# Mutating a minibinder against a Flavobacteriaceae N-acetyltransferase domain-containing protein

Target sequence: MKTKDIFIERLQELEAPEGFAWELINKSHAPVVVKWRNDPAILSFMEMDNKLKLEDQIAFLENYCLYDRVDIILFSKNKPVGVFNIKNLDSQPEYGAIIGEAEYRGKGLGTKVKLLIFKYWFCTLNKETIYSRNKKLNEKIIKSNISWGFEKFGEDEDLVLLKLEKDDFINVSLKKFN

Starting binder sequence: MDSEEEFLAFVESASSPEELMSKLKELIGTLITRQVRLLYRALKRSKKGDSDSIRFVEIAAKQ

Co-folded model of the target and the binder:
Amino acid sequence: MKTKDIFIERLQELEAPEGFAWELINKSHAPVVVKWRNDPAILSFMEMDNKLKLEDQIAFLENYCLYDRVDIILFSKNKPVGVFNIKNLDSQPEYGAIIGEAEYRGKGLGTKVKLLIFKYWFCTLNKETIYSRNKKLNEKIIKSNISWGFEKFGEDEDLVLLKLEKDDFINVSLKKFN
Amino acid sequence: MDSEEEFLAFVESASSPEELMSKLKELIGTLITRQVRLLYRALKRSKKGDSDSIRFVEIAAKQ
Repeated sequence: MKTKDIFIERLQELEAPEGFAWELINKSHAPVVVKWRNDPAILSFMEMDNKLKLEDQIAFLENYCLYDRVDIILFSKNKPVGVFNIKNLDSQPEYGAIIGEAEYRGKGLGTKVKLLIFKYWFCTLNKETIYSRNKKLNEKIIKSNISWGFEKFGEDEDLVLLKLEKDDFINVSLKKFN
Repeated sequence: MDSEEEFLAFVESASSPEELMSKLKELIGTLITRQVRLLYRALKRSKKGDSDSIRFVEIAAKQ
């Protein structure tokens, strides 16, 4: 059974921060994801010229079953506030996160969500490794990932390649951020 | 596959636009971000890169 199917089947076991709820991505979320992905404040942390069109996001979601990834939307009541994903689930699983609404940034939400998703990934789903790709110039994010127990294992042009093993998550991240 | 040239050979092996799209749909779920970008570049270089196939992979590459 593919990791995507297991992830979705057990999604009710993924905890949310108090007062928040998860939804698996679907076409109704396309407008807000396009809004977030095209926000200049968010683009400063992403690759340049990676803007999305609404029709392309809808087309992607119509073919979503083809892709080895899961994307989940975090809601505060009826308000979507961020999208979080793991790509390449059965090969080199890579975590990504966008807190799309500015009033929810800088208050520890990203750290809390990351902890809950990683607990689900490593402990509930019994996965062994998760990856991150960060631009070399984004020193703050790289230092944050190192503090989680990620280790650099390579580079790809202007990117640093980081990986976190289950044992380091348990012994470093859980002790530090739980 | 790990190079643009390997992806180009893959694209060139298709005998029709319908076969190419079928092969792309089978392949896309097995590729990481860098490989999707290499596939996109290969499609753009190939005479067999029809507009539907290019758009399909372009959308994947932006995600």

The binder, a 63-residue minibinder, meets a site on this N-acetyltransferase domain-containing protein that includes a helical stretch carrying target Asp56, Gln57, Phe60 and Leu66. Nearby loops supply target Glu47, Met48, Leu52, Tyr67 and Asn88. Binder helix 4 and the chain's end lie against the helical stretch, helix 2 reaches target Leu66 and Tyr67, and helix 3 pairs a positive charge with target Glu47.

All structures and outcomes here are computational predictions about the interface, and none is measured. Every mutation is in the binder. Each variant is built on and compared with the current lead, initially the starting design.

## p.Lys62Tyr and p.Gln63Arg

Problem: Is this pair likely to harm binding?

Solution: Yes, it is likely harmful, and the lead stays. At the end of binder helix 4, Tyr62 keeps the backbone hydrogen bond to target Arg37 but trades target Leu52 for Met48. The binder's terminal Arg63 keeps glutamine's contacts and adds target Leu52, yet brings a positive charge near target Arg37. Repulsion may contribute, though neither mutation is tested alone.

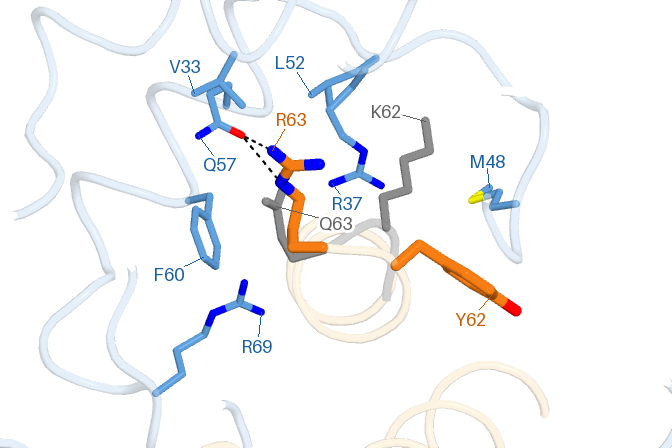
Close-up of p.Lys62Tyr and p.Gln63Arg (old side chains gray, new ones orange) with target residues in blue, including Arg37, Met48, Leu52 and Gln57. Each close-up shows one of several predicted models, with close polar atoms joined by dashes; the description keeps to bonds found in a majority of the models.

## p.Phe56Leu

Problem: Is binding preserved in this variant?

Solution: No, predicted binding is reduced, so the mutation is dropped. Binder Phe56, in helix 4, rests against target Leu66, whereas leucine only grazes target Asn63 and Tyr67. The smaller side chain probably fills this hydrophobic spot less well, and a new salt bridge from binder Lys62 to target Asp56 does not compensate.

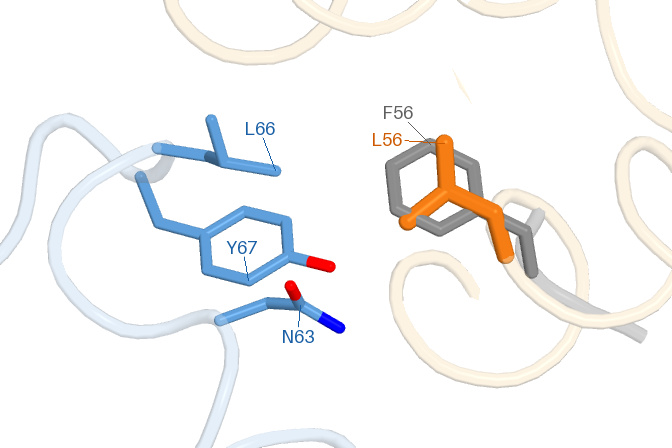
p.Phe56Leu with target Asn63, Leu66 and Tyr67.

## p.Phe56Leu and p.Ile59Val

Problem: What happens to binding in this variant?

Solution: It likely goes down sharply, and the lead is unchanged. Binder Leu56 again misses target Leu66. A helical turn away, binder Val59 keeps isoleucine's contacts with target Asp56 and Phe60 and adds Ala59. Since p.Phe56Leu alone costs less, valine appears to deepen the loss, perhaps by fitting less snugly.

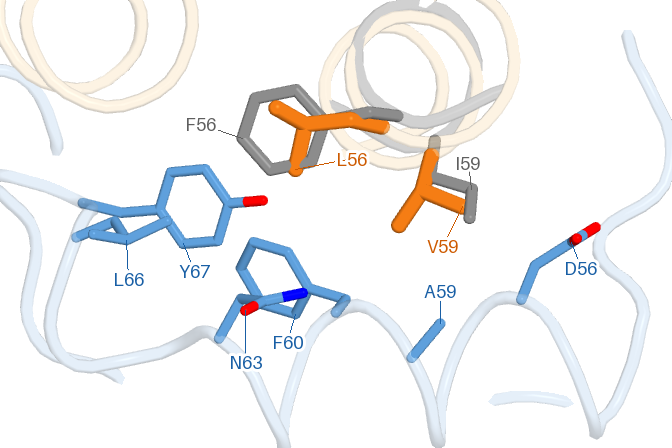
p.Phe56Leu and p.Ile59Val with target Asp56, Ala59, Phe60 and Leu66.

## p.Arg37Glu, p.Arg55Thr and p.Ile59Val

Problem: Estimate whether these mutations improve, impair or maintain binding.

Solution: They likely impair it severely and are discarded. The variant cannot be placed reliably on the target. In the lead, binder Arg37 and Arg55 form salt bridges with target Glu47 and Asp56, respectively. Glutamate would repel its acidic partner, threonine has no charge to offer, and valine trims the side chain facing target Phe60. Any of these could contribute.

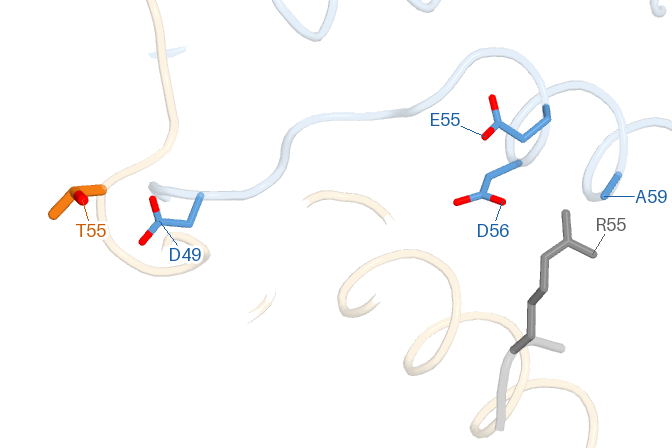
p.Arg55Thr laid onto the earlier design's pose, with target Glu55, Asp56 and Ala59.

## p.Leu31Ser

Problem: Is this variant worth pursuing for binding?

Solution: No, it is predicted to bind worse. Leucine and serine at this binder loop position both merely brush target Asn88, so the contacts do not explain the loss. Leucine may help support the loop.

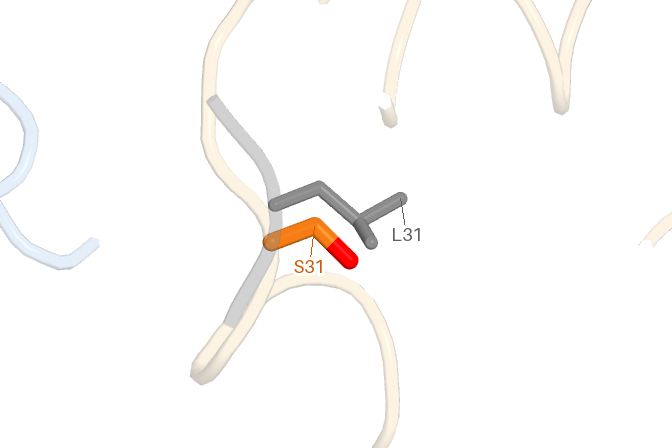
p.Leu31Ser, with no target residue near enough to draw.

## p.Ser51Pro and p.Gln63Asn

Problem: Is this pair neutral as far as binding goes?

Solution: No, it is likely beneficial, and the variant becomes the current lead. Binder position 51, in helix 4, has no lasting target contact before or after. The shorter binder Asn63 keeps glutamine's hydrogen bond to target Gln57, its contact with Phe60 and its backbone bond to Arg69, and adds a backbone bond to target Lys87.

Elsewhere, binder Thr33 gains a hydrogen bond to target Asn88, binder Arg37 pairs with target Glu157, and binder Ala61 meets target Met48. The whole binder may settle better, though the credit cannot be divided.

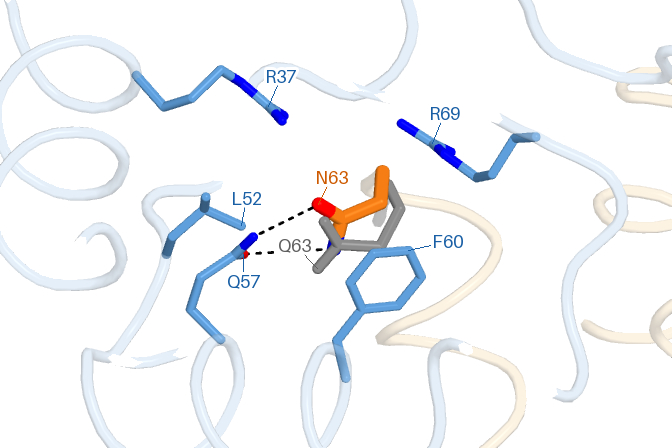
p.Gln63Asn with target Gln57, Phe60 and Arg69.

## p.Arg37Lys, p.Gly49Ala and p.Asp52Glu

Problem: Are these mutations likely to harm binding?

Solution: No, they are likely beneficial, and all three join the lead. In binder helix 3, Lys37 keeps the salt bridge to target Glu47, gives up the one to Glu157, and lies against Glu47 and Met48. It remains near the positive target Arg133. Binder positions 49 and 52 stay off the interface, so any effect there is probably indirect, such as glutamate suiting helix 4 better than aspartate.

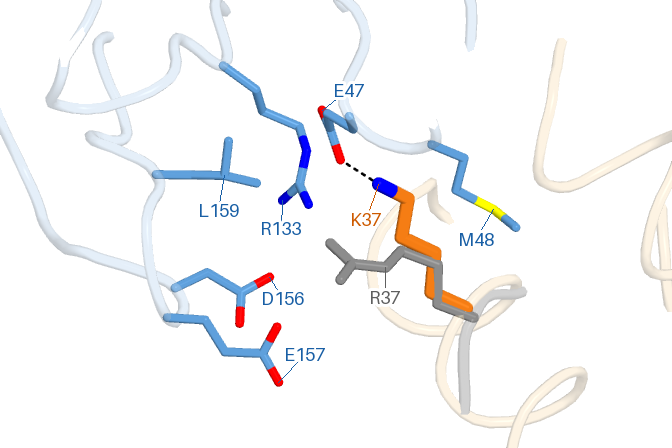
p.Arg37Lys with target Glu47, Met48, Arg133 and Glu157.

## p.Lys37Arg, p.Ala61Pro and p.Lys62Phe

Problem: Is binding preserved in this variant?

Solution: No, predicted binding is greatly reduced, and the lead stands. Binder Arg37 adds salt bridges to target Asp156 and Glu157, and binder Pro61 still touches target Met48. Binder Phe62, however, loses target Leu52 and the backbone bond to target Arg37. Proline lacks the amide hydrogen that a helix needs, so it may distort the end of helix 4.

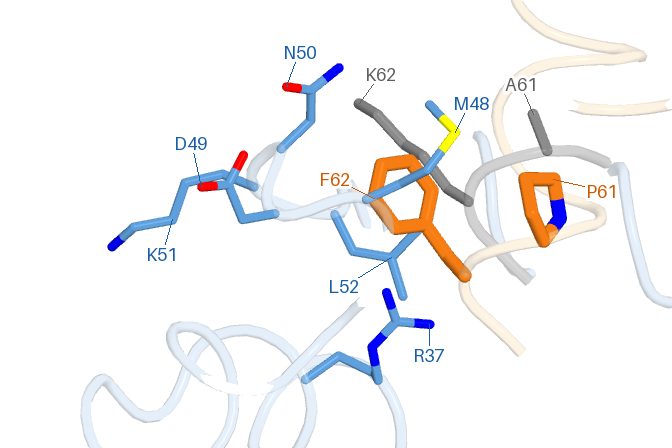
p.Ala61Pro and p.Lys62Phe with target Arg37, Met48 and Leu52.

## p.Ile28Leu, p.Phe56Asp and p.Ile59Val

Problem: What happens to binding in this variant?

Solution: It likely falls steeply, so none is kept. Binder Leu28, in helix 2, still meets target Tyr67, and binder Val59 still meets target Asp56 and Phe60. Aspartate at binder position 56 loses phenylalanine's contacts with target Asn63 and Leu66, while binder Ala60 parts from target Tyr67. A small, charged residue at a hydrophobic spot is a plausible cause, though it is not isolated.

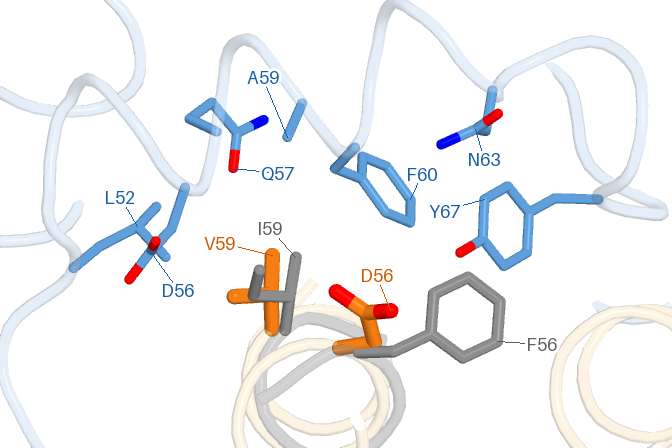
p.Phe56Asp and p.Ile59Val with target Asp56, Phe60, Asn63 and Tyr67.

## p.Lys37Pro and p.Phe56Met

Problem: Estimate whether this pair improves, impairs or maintains binding.

Solution: It likely impairs binding and is set aside. Binder Pro37 loses lysine's hold on target Glu47 and Met48 and may bend helix 3, where binder Arg41 also loses its salt bridge to target Glu157. Flexible binder Met56 leaves target Asn63 and Leu66 and only skims Tyr67.

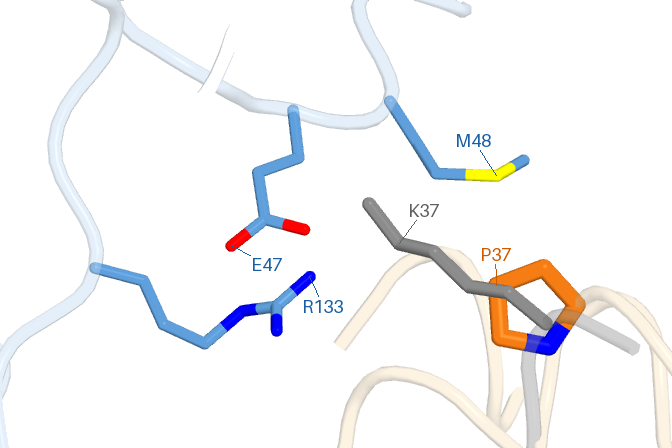
p.Lys37Pro with target Glu47, Met48 and Arg133.

## p.Lys62Gln

Problem: Is this variant worth pursuing for binding?

Solution: Not for binding, which is predicted to be about the same, so lysine stays. Binder Gln62 keeps the backbone bond to target Arg37 and the contacts with target Met48 and Leu52. This position seems to work through its backbone and the length of its side chain, with little need for charge.

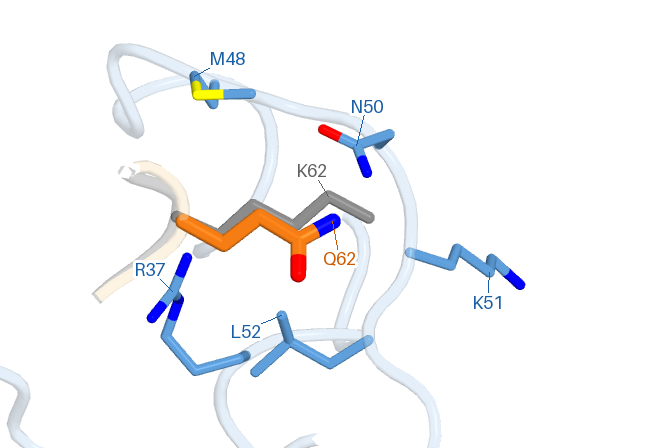
p.Lys62Gln with target Arg37, Met48 and Leu52.

## p.Phe56Tyr

Problem: Is this a neutral change as far as binding goes?

Solution: No, it is predicted to be strongly detrimental, and phenylalanine stays. Binder Tyr56 still touches target Asn63 but loses Leu66. Its added hydroxyl may be hard to accommodate and shift the ring, which suggests that being aromatic is not enough here.

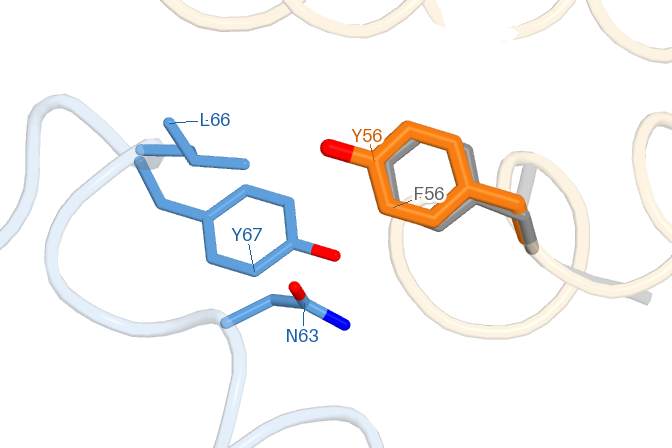
p.Phe56Tyr with target Asn63, Leu66 and Tyr67.

## p.Arg34Gln

Problem: Is this mutation likely to harm binding?

Solution: No, it is likely neutral, and the lead is retained. Arginine and glutamine at this position in binder helix 3 both lie against target Asp156. Binder Lys37 gains a salt bridge to that aspartate, which may offset the removed charge.

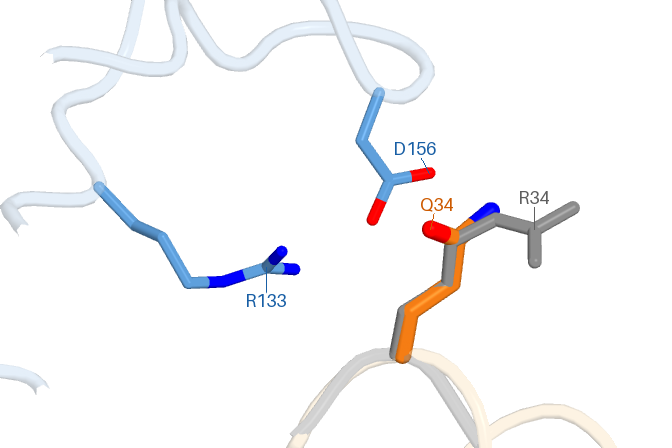
p.Arg34Gln with target Arg133 and Asp156.

## p.Ile32Glu, p.Tyr40Trp and p.Ala61Ser

Problem: Is binding preserved in this variant?

Solution: No, it is predicted to weaken, and the lead holds. In the binder loop, Glu32 keeps target Asn88 and trades contact with Gln92 for a hydrogen bond to Ser91. Neighboring binder Thr33 loses its hydrogen bonds to target Asn88 and Glu94 and its contact with Arg133. Target Met48 loses the binder's ring at position 40 and is only grazed by binder Ser61. Both sets of losses may matter.

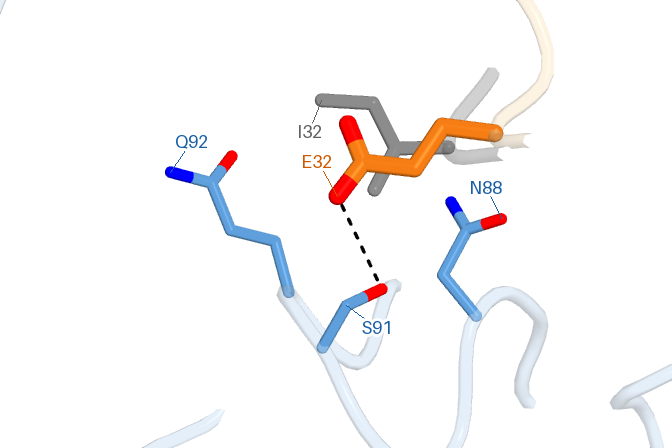
p.Ile32Glu with target Asn88, Ser91 and Gln92.

## p.Lys37Arg, p.Ala60Tyr and p.Lys62Arg

Problem: What happens to binding in this variant?

Solution: It likely stays put, and the lead does too. Binder Arg37 adds salt bridges to target Asp156 and Glu157. Binder Tyr60 reaches beyond target Tyr67 to Phe60 and Arg69, and binder Arg62 bonds to the backbone of target Arg37 and Asn50. Meanwhile, binder Phe56 loses target Leu66, and binder Asn63 loses its bond to target Lys87. Gains and losses may cancel.

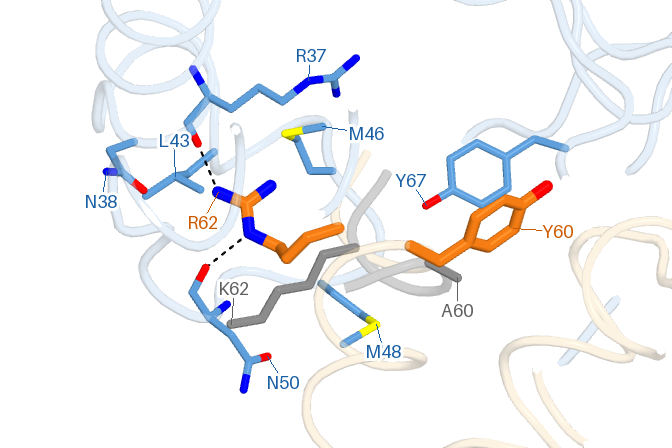
p.Ala60Tyr and p.Lys62Arg with target Arg37, Met48, Asn50 and Tyr67.

## p.Val57Gly

Problem: Estimate whether this mutation improves, impairs or maintains binding.

Solution: It likely improves binding, giving a new current lead. Neither residue at binder position 57 makes a lasting target contact, so the contacts offer no explanation. Glycine usually destabilizes a helix, but removing valine's bulk might let helix 4 sit more comfortably.

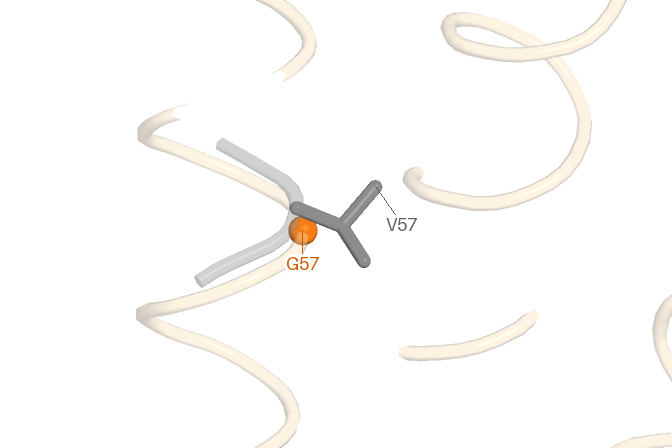
p.Val57Gly, with no target residue near enough to draw.

## p.Phe56Tyr, p.Ala60Thr and p.Ala61Phe

Problem: Is this variant worth pursuing for binding?

Solution: No, it is predicted to bind far worse, and its placement on the target is uncertain. In the lead, binder Phe56, Ala60 and Ala61 meet target Leu66, Tyr67 and Met48, respectively. All three replacements add bulk and may crowd helix 4. The tyrosine was already costly by itself, so the effects of the other two remain unclear.

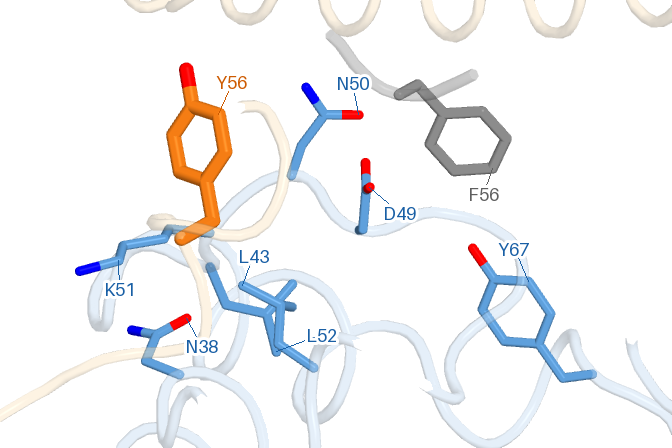
p.Phe56Tyr laid onto the earlier design's pose, with target residues including Asn50, Leu52 and Tyr67.

## p.Thr33Asn and p.Asn63Val

Problem: Is this pair neutral as far as binding goes?

Solution: No, it is likely very detrimental and is not kept. No trustworthy bound arrangement emerges. In the lead, binder Thr33 hydrogen-bonds to target Asn88 and Glu94, and binder Asn63 to target Gln57. Asparagine changes threonine's polar geometry, and valine's side chain cannot form hydrogen bonds, so either anchor may fail.

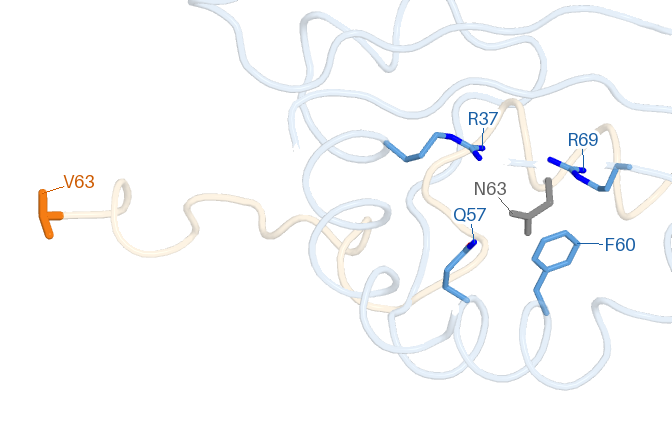
p.Asn63Val laid onto the earlier design's pose, with target Gln57, Phe60 and Arg69.

## The resulting design

The best design overall carries p.Arg37Lys, p.Gly49Ala, p.Ser51Pro, p.Asp52Glu, p.Val57Gly and p.Gln63Asn. It is predicted to bind far better than the starting design, with a confidently modelled interface.

Final binder sequence: MDSEEEFLAFVESASSPEELMSKLKELIGTLITRQVKLLYRALKRSKKADPESIRFGEIAAKN

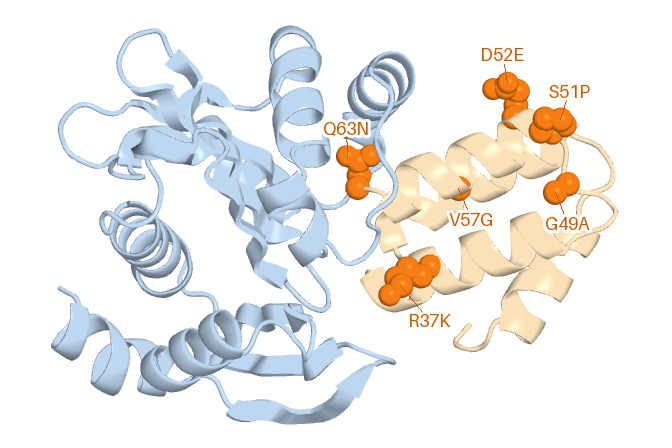
The whole final complex, with the target pale blue, the binder pale orange and side chains that differ from the start as orange spheres.

## What this target wants from a binder

Along binder helix 4, the predictions favor phenylalanine at 56, facing target Leu66, and isoleucine at 59, facing target Asp56 and Phe60. Every variant replacing either fares worse, although valine at 59 is never tried alone. Binder Ile28 and Ala60 cover target Tyr67, while binder Tyr40 and Ala61 cover target Met48.

Around these contacts, the predictions favor lysine or arginine at binder position 37 for target Glu47, with binder Arg41 and Arg55 pairing with target Glu157 and Asp56. Small polar residues suit the anchors: binder Thr33 for target Asn88 and Glu94, and binder Asn63 for target Gln57. Much of this support comes from combined mutations. Charge appears optional at binder positions 34 and 62, where glutamine serves about as well.

The predictions argue against serine at binder position 31 and, less directly, against an acid at 37, proline at 37 or 61, aromatic rings at 62, and arginine or valine at 63. Extra contacts alone do not ensure a predicted gain, while a change away from the interface, such as glycine at binder position 57, can bring one.